Designing a nanobody against TOM34

The target is the mitochondrial import receptor subunit TOM34. The site considered here is a patch of its surface formed by helices and neighbouring loops.

Target sequence: MASKLPDSVEGLRAIGNQSFRKGQYAEASALYCGALRLLQVRGSSDPEEESVLYSNEAACHLKDGKCTDCIKDCTSVLALVPFSMKPLLRRASAYEALEKYPRAYVDYKTVLQIDNSVASALKGINRMTRALMDSLGPEWRLKLRSIPVVPVSDQKRWNSLPSENKETTKNKSNETTKSTVPSAGDVE

Starting nanobody: QVQLQESGGGLVQPGGSLRLSCAASGRTFTILFASWFRQAPGKEREFVAVAMYSSGNTFYADSVQGRFTVSRDDAKNTVYLQMNSLKPEDTAVYYCAILARLPGGQPDLYWGQGTQVTVSA

Here is the predicted structure of the unmutated complex.
């Protein structure tokens, strides 16, 4: 870390990947954020590179238990590259850790709409089904019917759910979660 | 490799209809989903519709729900966007985006070059 940091997107990403592999997730995310800022300052129109950087930053945040930051980054990836399975799985895991069960269910379900053989999404759906039955009762599927299944969802519909109102405290971001269904080694 | 060829764009009056086509070619691939996006001048690209091949389900942006229908012809590896009750706000370049898996590979997202749709009197 005493060496001069590169001033290229590719160089910052490479050092970020090294830090990630060493388990230095706060350092890795800062390097990816620096690369994102550099990309934006140069006016480079490269949505694929930008999406990789957000995806890597999301992996750092998930490993670090920063679920709200992970969700923000995954949402940014999905706005750029729709229906990307890794961001969907990471966002589902982060929503689940924050007990935002309707949103977690939708993200796991979206993965299964794309590829119905993904084991972590199948397991996630099973957990969310139990949690939704417990929180919304036996007609929970009807309550979720109006919620969009696309990666860029209509936030207004999400805010109308009763369980979401109870779980929207802003201070939950300090809780460290170890839910690891989408897991380590996912940086690119 | 998967190549996408979009067609069916053009000029239409408000209230009119158009049908866009996106033909995917290449010898061996499996489509996981086929989708449509659009980009109006000075705006960001936005999601329009998607057909999920595994589940058979379709999903639409709120702005087009009830007016647009995505469909597919699996024998031709072609996806369609039927656009009815067109409005000036639908004016954009429409892009096809297909997630496909090549043998032994990971799925990859392929984009078409776009087709212009213009809705004006």

All structures and binding outcomes here are computed predictions, not measurements. Residues are numbered sequentially along each chain, not by an antibody scheme. Each mutant is built on and compared with the reference, the best design so far, which is initially the starting nanobody.

Is binding to the target preserved in the Met52Tyr mutant?

Result: No, predicted binding is reduced. Met52, in the binder's CDR2, rests against the target's Phe83, Gln113 and Ile114. With tyrosine there is no reliable model of the complex, so perhaps the rigid ring fits these surroundings less easily than flexible methionine.

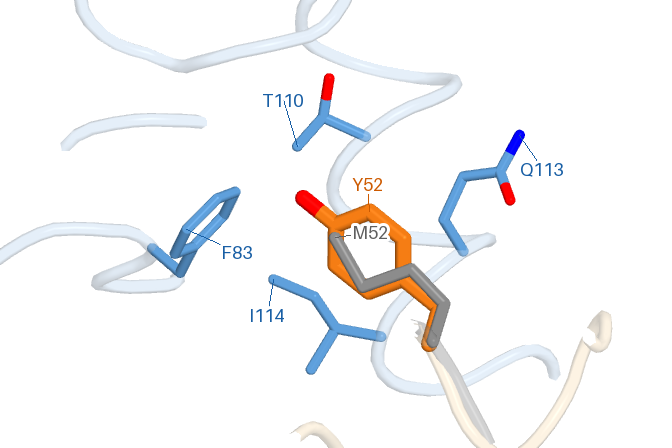
Met52Tyr overlaid on the reference pose, with the old side chain gray, the new one orange, and target residues Phe83, Thr110, Gln113 and Ile114 blue. These views use one predicted model apiece and draw its polar contacts as dashes; a bond that most other predictions lack is treated as absent in the text.

Does Val50Trp impair binding to the target?

Result: Yes, predicted binding is greatly impaired. The binder's small Val50, in CDR2, lies against the target's Phe83. The mutant cannot be placed with confidence, probably because tryptophan needs far more room than this spot offers.

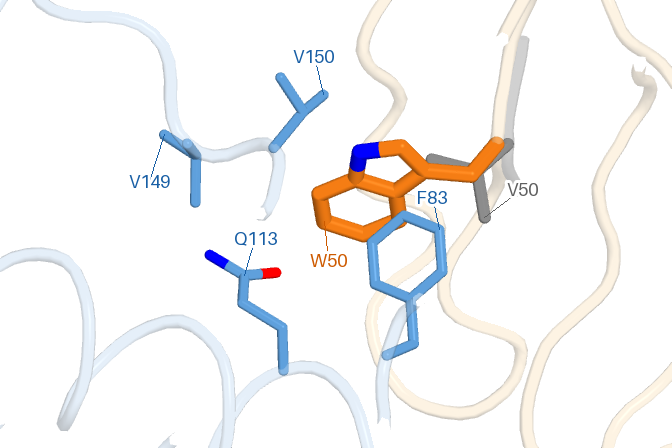
Val50Trp overlaid on the reference pose, with target residues Phe83, Gln113, Val149 and Val150.

Is the effect of Phe59Leu/Leu109Glu on affinity positive, negative, or null?

Result: Strongly negative, by prediction. The binder's Phe59 (CDR2) meets the target's Gln113 and Val149, while its Leu109 (CDR3) grazes the target's Val81 and Pro82. No dependable complex emerges. Losing the ring, putting a charge beside nonpolar residues, or both could be responsible.

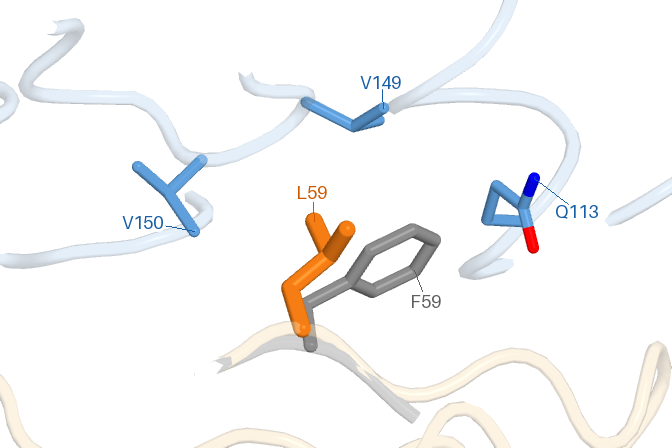
Phe59Leu overlaid on the reference pose, with target residues Gln113, Val149 and Val150.

What is the impact of Ser55Thr/Asn57Arg on binding strength?

Result: Computed binding strength decreases. Both original CDR2 residues hydrogen bond to the target's Gln113. The mutant's position is uncertain, but a branched threonine or a long, charged arginine could upset that geometry.

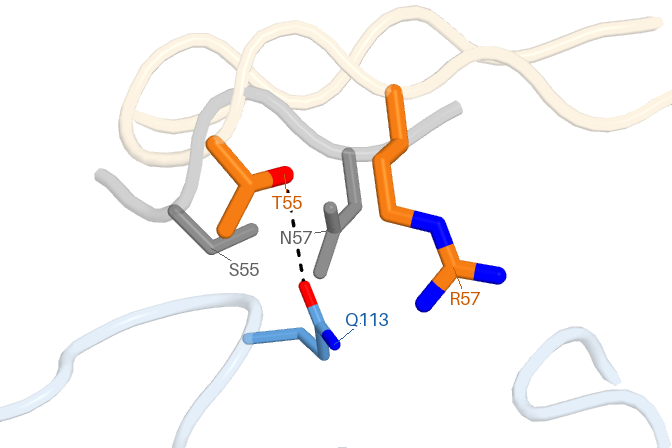
Ser55Thr/Asn57Arg, with target residue Gln113.

Would swapping the reference for the Phe33Leu mutant improve the binder?

Result: Yes, a large predicted improvement, and this mutant becomes the reference. Leucine keeps this CDR1 position's contacts with the target's Phe83 and Ile114. Around it, the binder's Ser35 and Phe37 gain contact with that same Phe83 as Met52 loses it, and the binder's Leu109 settles on the target's Pro82. A smaller hydrophobic side chain seems to let its neighbours draw closer.

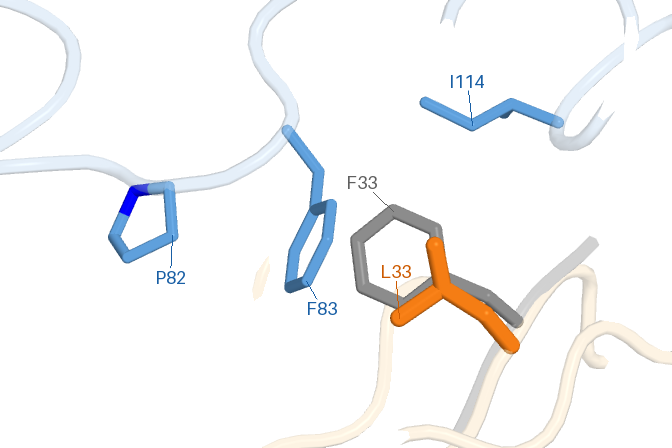
Phe33Leu, with target residues Pro82, Phe83 and Ile114.

Can the Ser54Arg/Ser55Ile mutant out-bind the reference?

Result: No, it is predicted to fall far short. In the binder's CDR2, Ser54 only brushes the target's Gln113, Ile114 and Asn116, whereas Ser55 hydrogen bonds to that glutamine. The mutant has no trustworthy bound model. Isoleucine lacks serine's hydroxyl, a plausible cost, though arginine's bulk or charge may also matter.

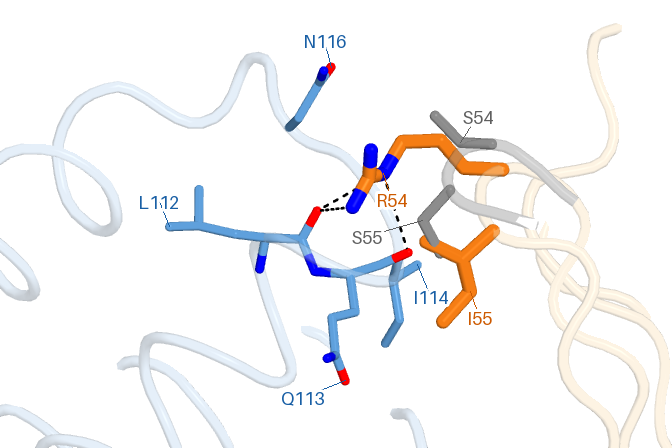
Ser54Arg/Ser55Ile, with target residues Leu112, Gln113, Ile114 and Asn116.

Is binding preserved in the Phe59Val mutant?

Result: No, modelled binding is reduced. The binder's Phe59 spans the target's Gln113, Val149 and Val150, of which valine reaches only Val150. The hydrogen bond from the binder's Ser55 to the target's Gln113 also disappears. Valine is hydrophobic, but apparently too short to cover this surface.

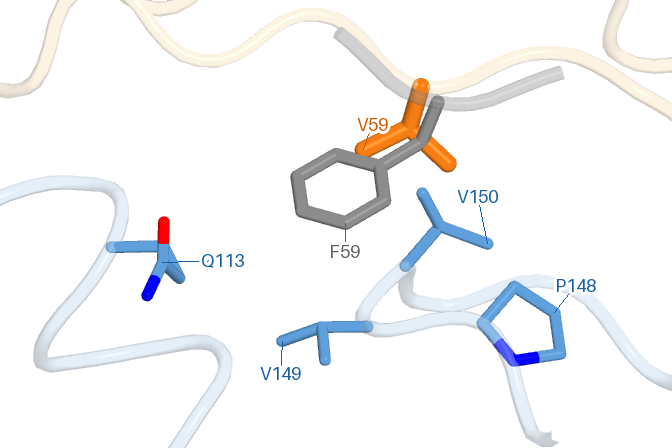
Phe59Val, with target residues Gln113, Pro148, Val149 and Val150.

Does Met52Tyr/Phe59Tyr impair binding?

Result: No, it improves predicted binding, and both mutations join the reference. The binder's Tyr52 keeps methionine's contacts with the target's Gln113 and Ile114, adds Phe83 and hydrogen bonds to the backbone of Val149. At binder position 59, contact shifts from the target's Gln113, Val149 and Val150 to Pro148 and Val149. Since Met52Tyr alone hurt the starting design, its value seems to depend on the binder's Leu33, Tyr59 or both.

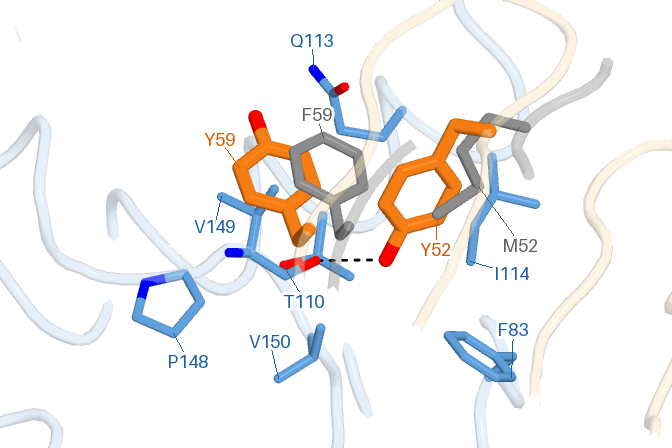
Met52Tyr/Phe59Tyr, with target residues including Phe83, Gln113, Pro148 and Val149.

Is the effect of Val50Phe on affinity positive, negative, or null?

Result: Negative, by a wide computed margin. The binder's Val50 still sits against the target's Phe83, and phenylalanine leaves the complex unresolved. As with tryptophan, crowding is the likely cause.

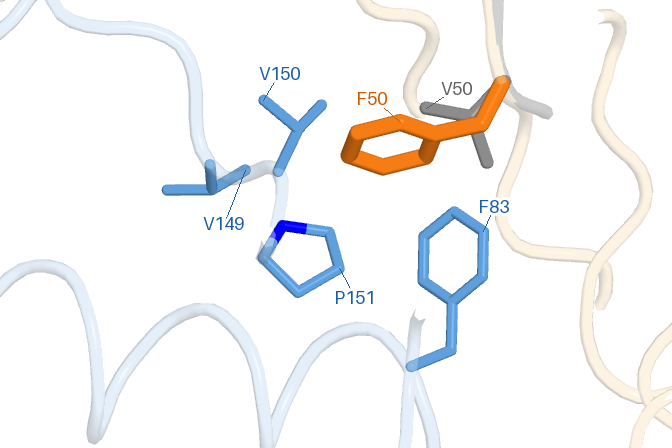
Val50Phe overlaid on the reference pose, with target residues Phe83, Val149, Val150 and Pro151.

How does Leu32Asp affect binding strength?

Result: Predicted binding strength decreases sharply. The binder's Leu32, in CDR1, only skims the target's Ile114, yet the mutant yields no convincing complex. So light a contact does not explain the loss. A charge may be costly near this nonpolar patch, or the loop may change shape.

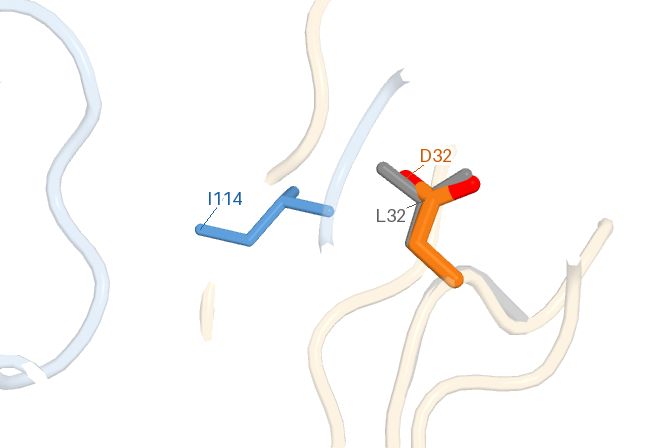
Leu32Asp overlaid on the reference pose, with target residue Ile114.

Would swapping the reference for Ser35Ile/Leu99Phe improve the binder?

Result: No, a major predicted setback. The binder's Ser35 (CDR1) lies against the target's Phe83, and its Leu99 (CDR3) lightly touches the target's Phe83 and Ile114. The mutant cannot be placed reliably. Both mutations add bulk near the same ring, so either could crowd it.

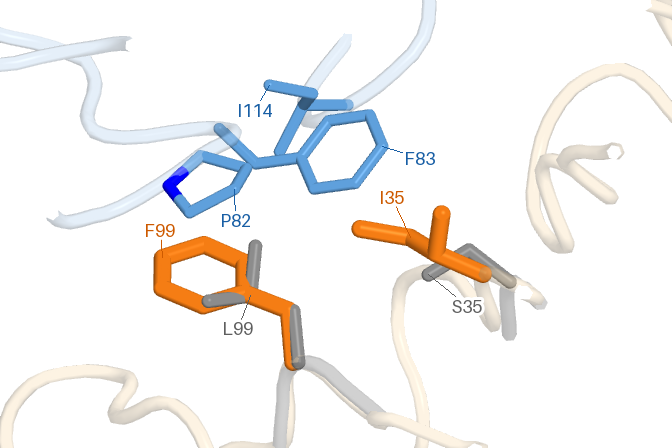
Ser35Ile/Leu99Phe overlaid on the reference pose, with target residues Pro82, Phe83 and Ile114.

Can the Ser35Tyr mutant out-bind the reference?

Result: No, its computed binding falls far short. Here the binder's serine beside the target's Phe83 changes alone, and again no credible complex results. This supports the idea that position 35 has little spare room.

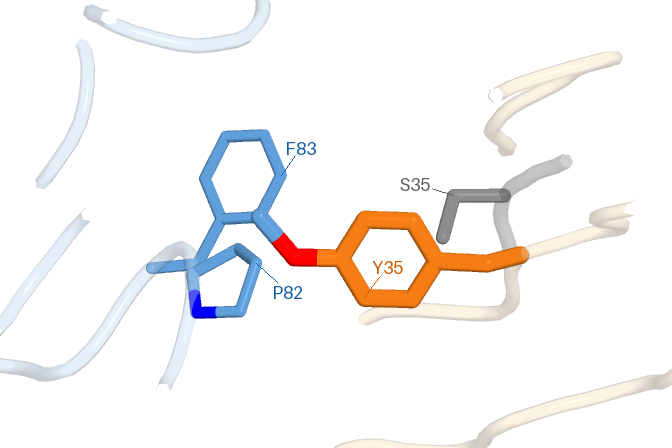
Ser35Tyr, with target residues Pro82 and Phe83.

Is binding preserved in the Ser54His mutant?

Result: Preserved and improved in the prediction, so this becomes the reference. Where serine hardly reached the target, the longer, polar histidine rests on the target's Asn116 and hydrogen bonds to it, which probably explains the gain. The binder's Tyr59 also picks up the target's Val150, while its Tyr52 lets go of the target's Ile114.

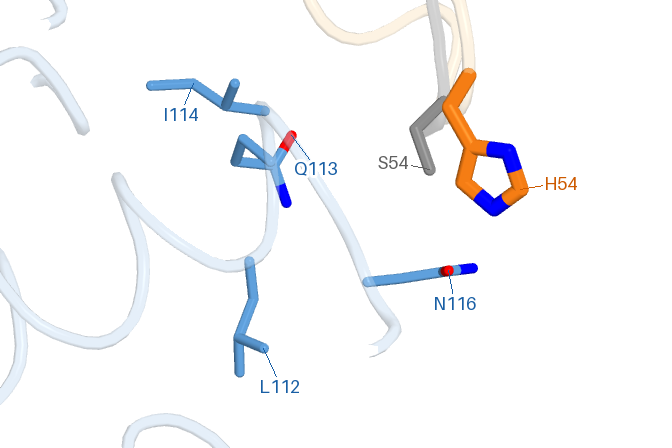
Ser54His, with target residues Leu112, Gln113, Ile114 and Asn116.

Does Tyr52Pro/Asn57Thr impair binding?

Result: Yes, modelled binding is severely impaired. The binder's Tyr52 lies against the target's Phe83 and Gln113 and bonds to the Val149 backbone, while the binder's Asn57 bonds to that same Gln113. The mutant's placement is doubtful. Proline lacks tyrosine's reach and may distort CDR2, and threonine may be too short, but their effects cannot be separated.

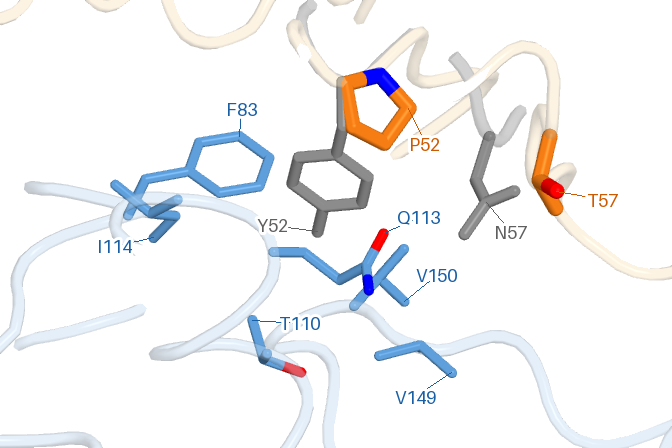
Tyr52Pro/Asn57Thr overlaid on the reference pose, with target residues including Phe83, Gln113 and Val149.

Is the effect of Tyr52Asp on affinity positive, negative, or null?

Result: The predicted effect is strongly negative. No reliable bound arrangement is found. Aspartate probably fails because it replaces the ring beside the target's Phe83 with a charge and cannot reproduce tyrosine's bond to the target's backbone.

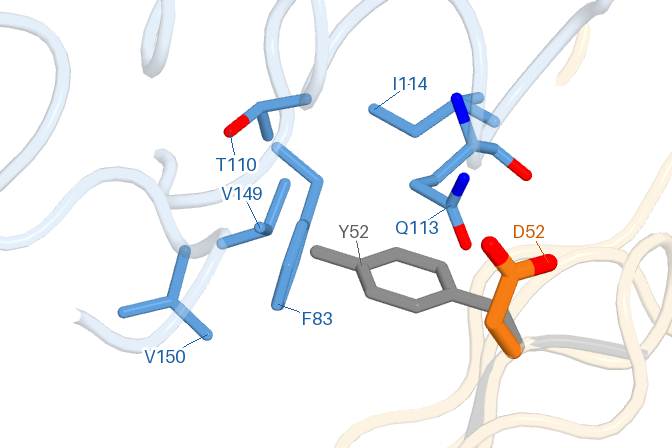
Tyr52Asp overlaid on the reference pose, with target residues including Phe83, Gln113 and Val149.

What does Tyr52Met do to binding strength?

Result: Computed binding strength decreases greatly. Methionine touches the target's Gln113 and Ile114 but gives up Phe83 and the Val149 backbone bond. The binder's Tyr59 loses the target's Pro148 and gains a hydrogen bond to Gln113, and the binder's Leu32 gains contact with the target's Ile114, evidently without making up the difference. This reversal isolates Tyr52 as important in the current reference.

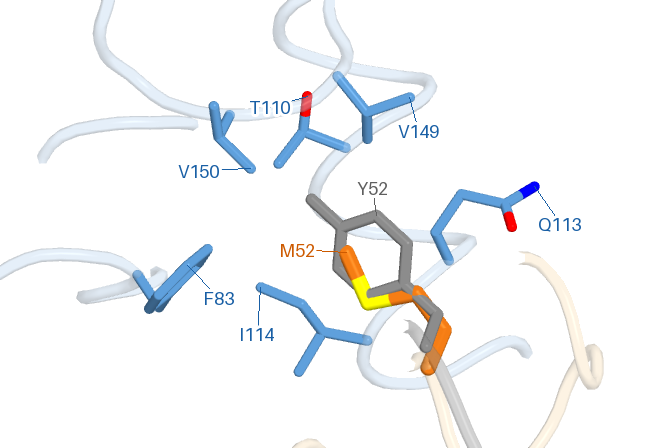
Tyr52Met, with target residues including Phe83, Gln113, Ile114 and Val149.

Would swapping the reference for the Tyr59Trp mutant improve the binder?

Result: No, it is predicted to be a lateral change, and tyrosine stays. Tryptophan keeps the contacts with the target's Pro148, Val149 and Val150 and adds Ile147. Either ring seems to cover this loop adequately, and extra contact need not mean better binding.

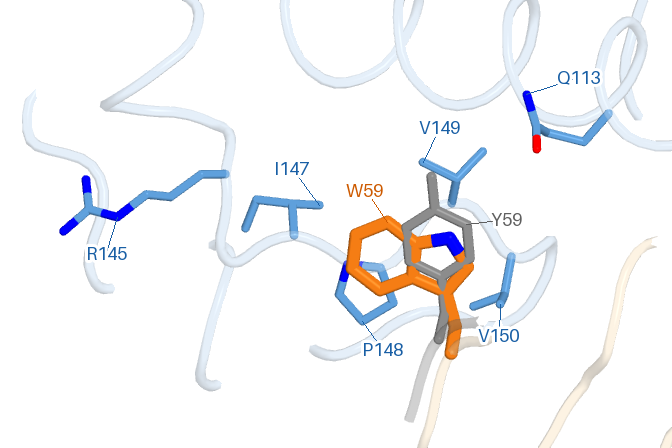
Tyr59Trp, with target residues including Ile147, Pro148, Val149 and Val150.

The best design overall is Phe33Leu/Met52Tyr/Ser54His/Phe59Tyr. It is predicted to bind far better than the starting nanobody, with a confidently modelled interface.

Final sequence: QVQLQESGGGLVQPGGSLRLSCAASGRTFTILLASWFRQAPGKEREFVAVAYYHSGNTYYADSVQGRFTVSRDDAKNTVYLQMNSLKPEDTAVYYCAILARLPGGQPDLYWGQGTQVTVSA

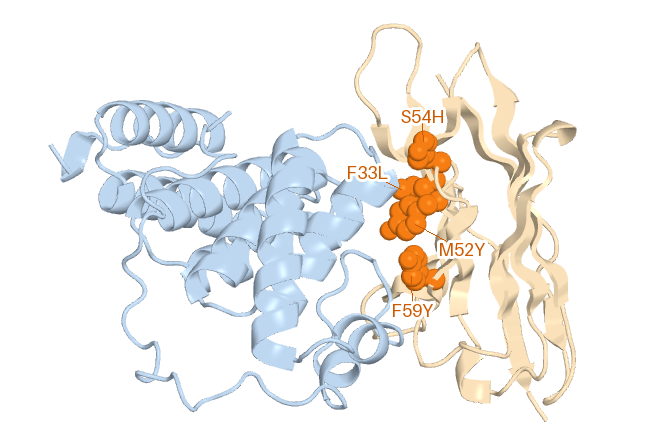
The final complex, with the target pale blue, the binder pale orange, and side chains that differ from the start as orange spheres.

What does TOM34 want from a binder? The predictions favor a close, uncrowded fit around the target's Phe83, supplied by the binder's Leu33, Ser35, Phe37, Val50 and Tyr52. Leucine is preferred to phenylalanine at 33, and positions 35 and 50 do best left small. Beside them, the binder's Phe37, Leu109 and Trp111 cover the target's Pro82.

Along the target's loop from Pro148 to Val150, the predictions favor aromatic binder residues: tyrosine or tryptophan at 59, and tyrosine at 52 with its bond to the target's backbone, though its benefit appears only in designs that also carry Leu33 and Tyr59. The polar part of the site suits hydrogen bonding partners, with the binder's His54 facing the target's Asn116, and its Ser55 and Asn57 facing the target's Gln113.

The predictions argue against large rings at binder positions 35 and 50, aspartate at 32 or 52, and a short side chain at 59. Replacing Ser55 or Asn57 also looks risky, although neither is tested alone.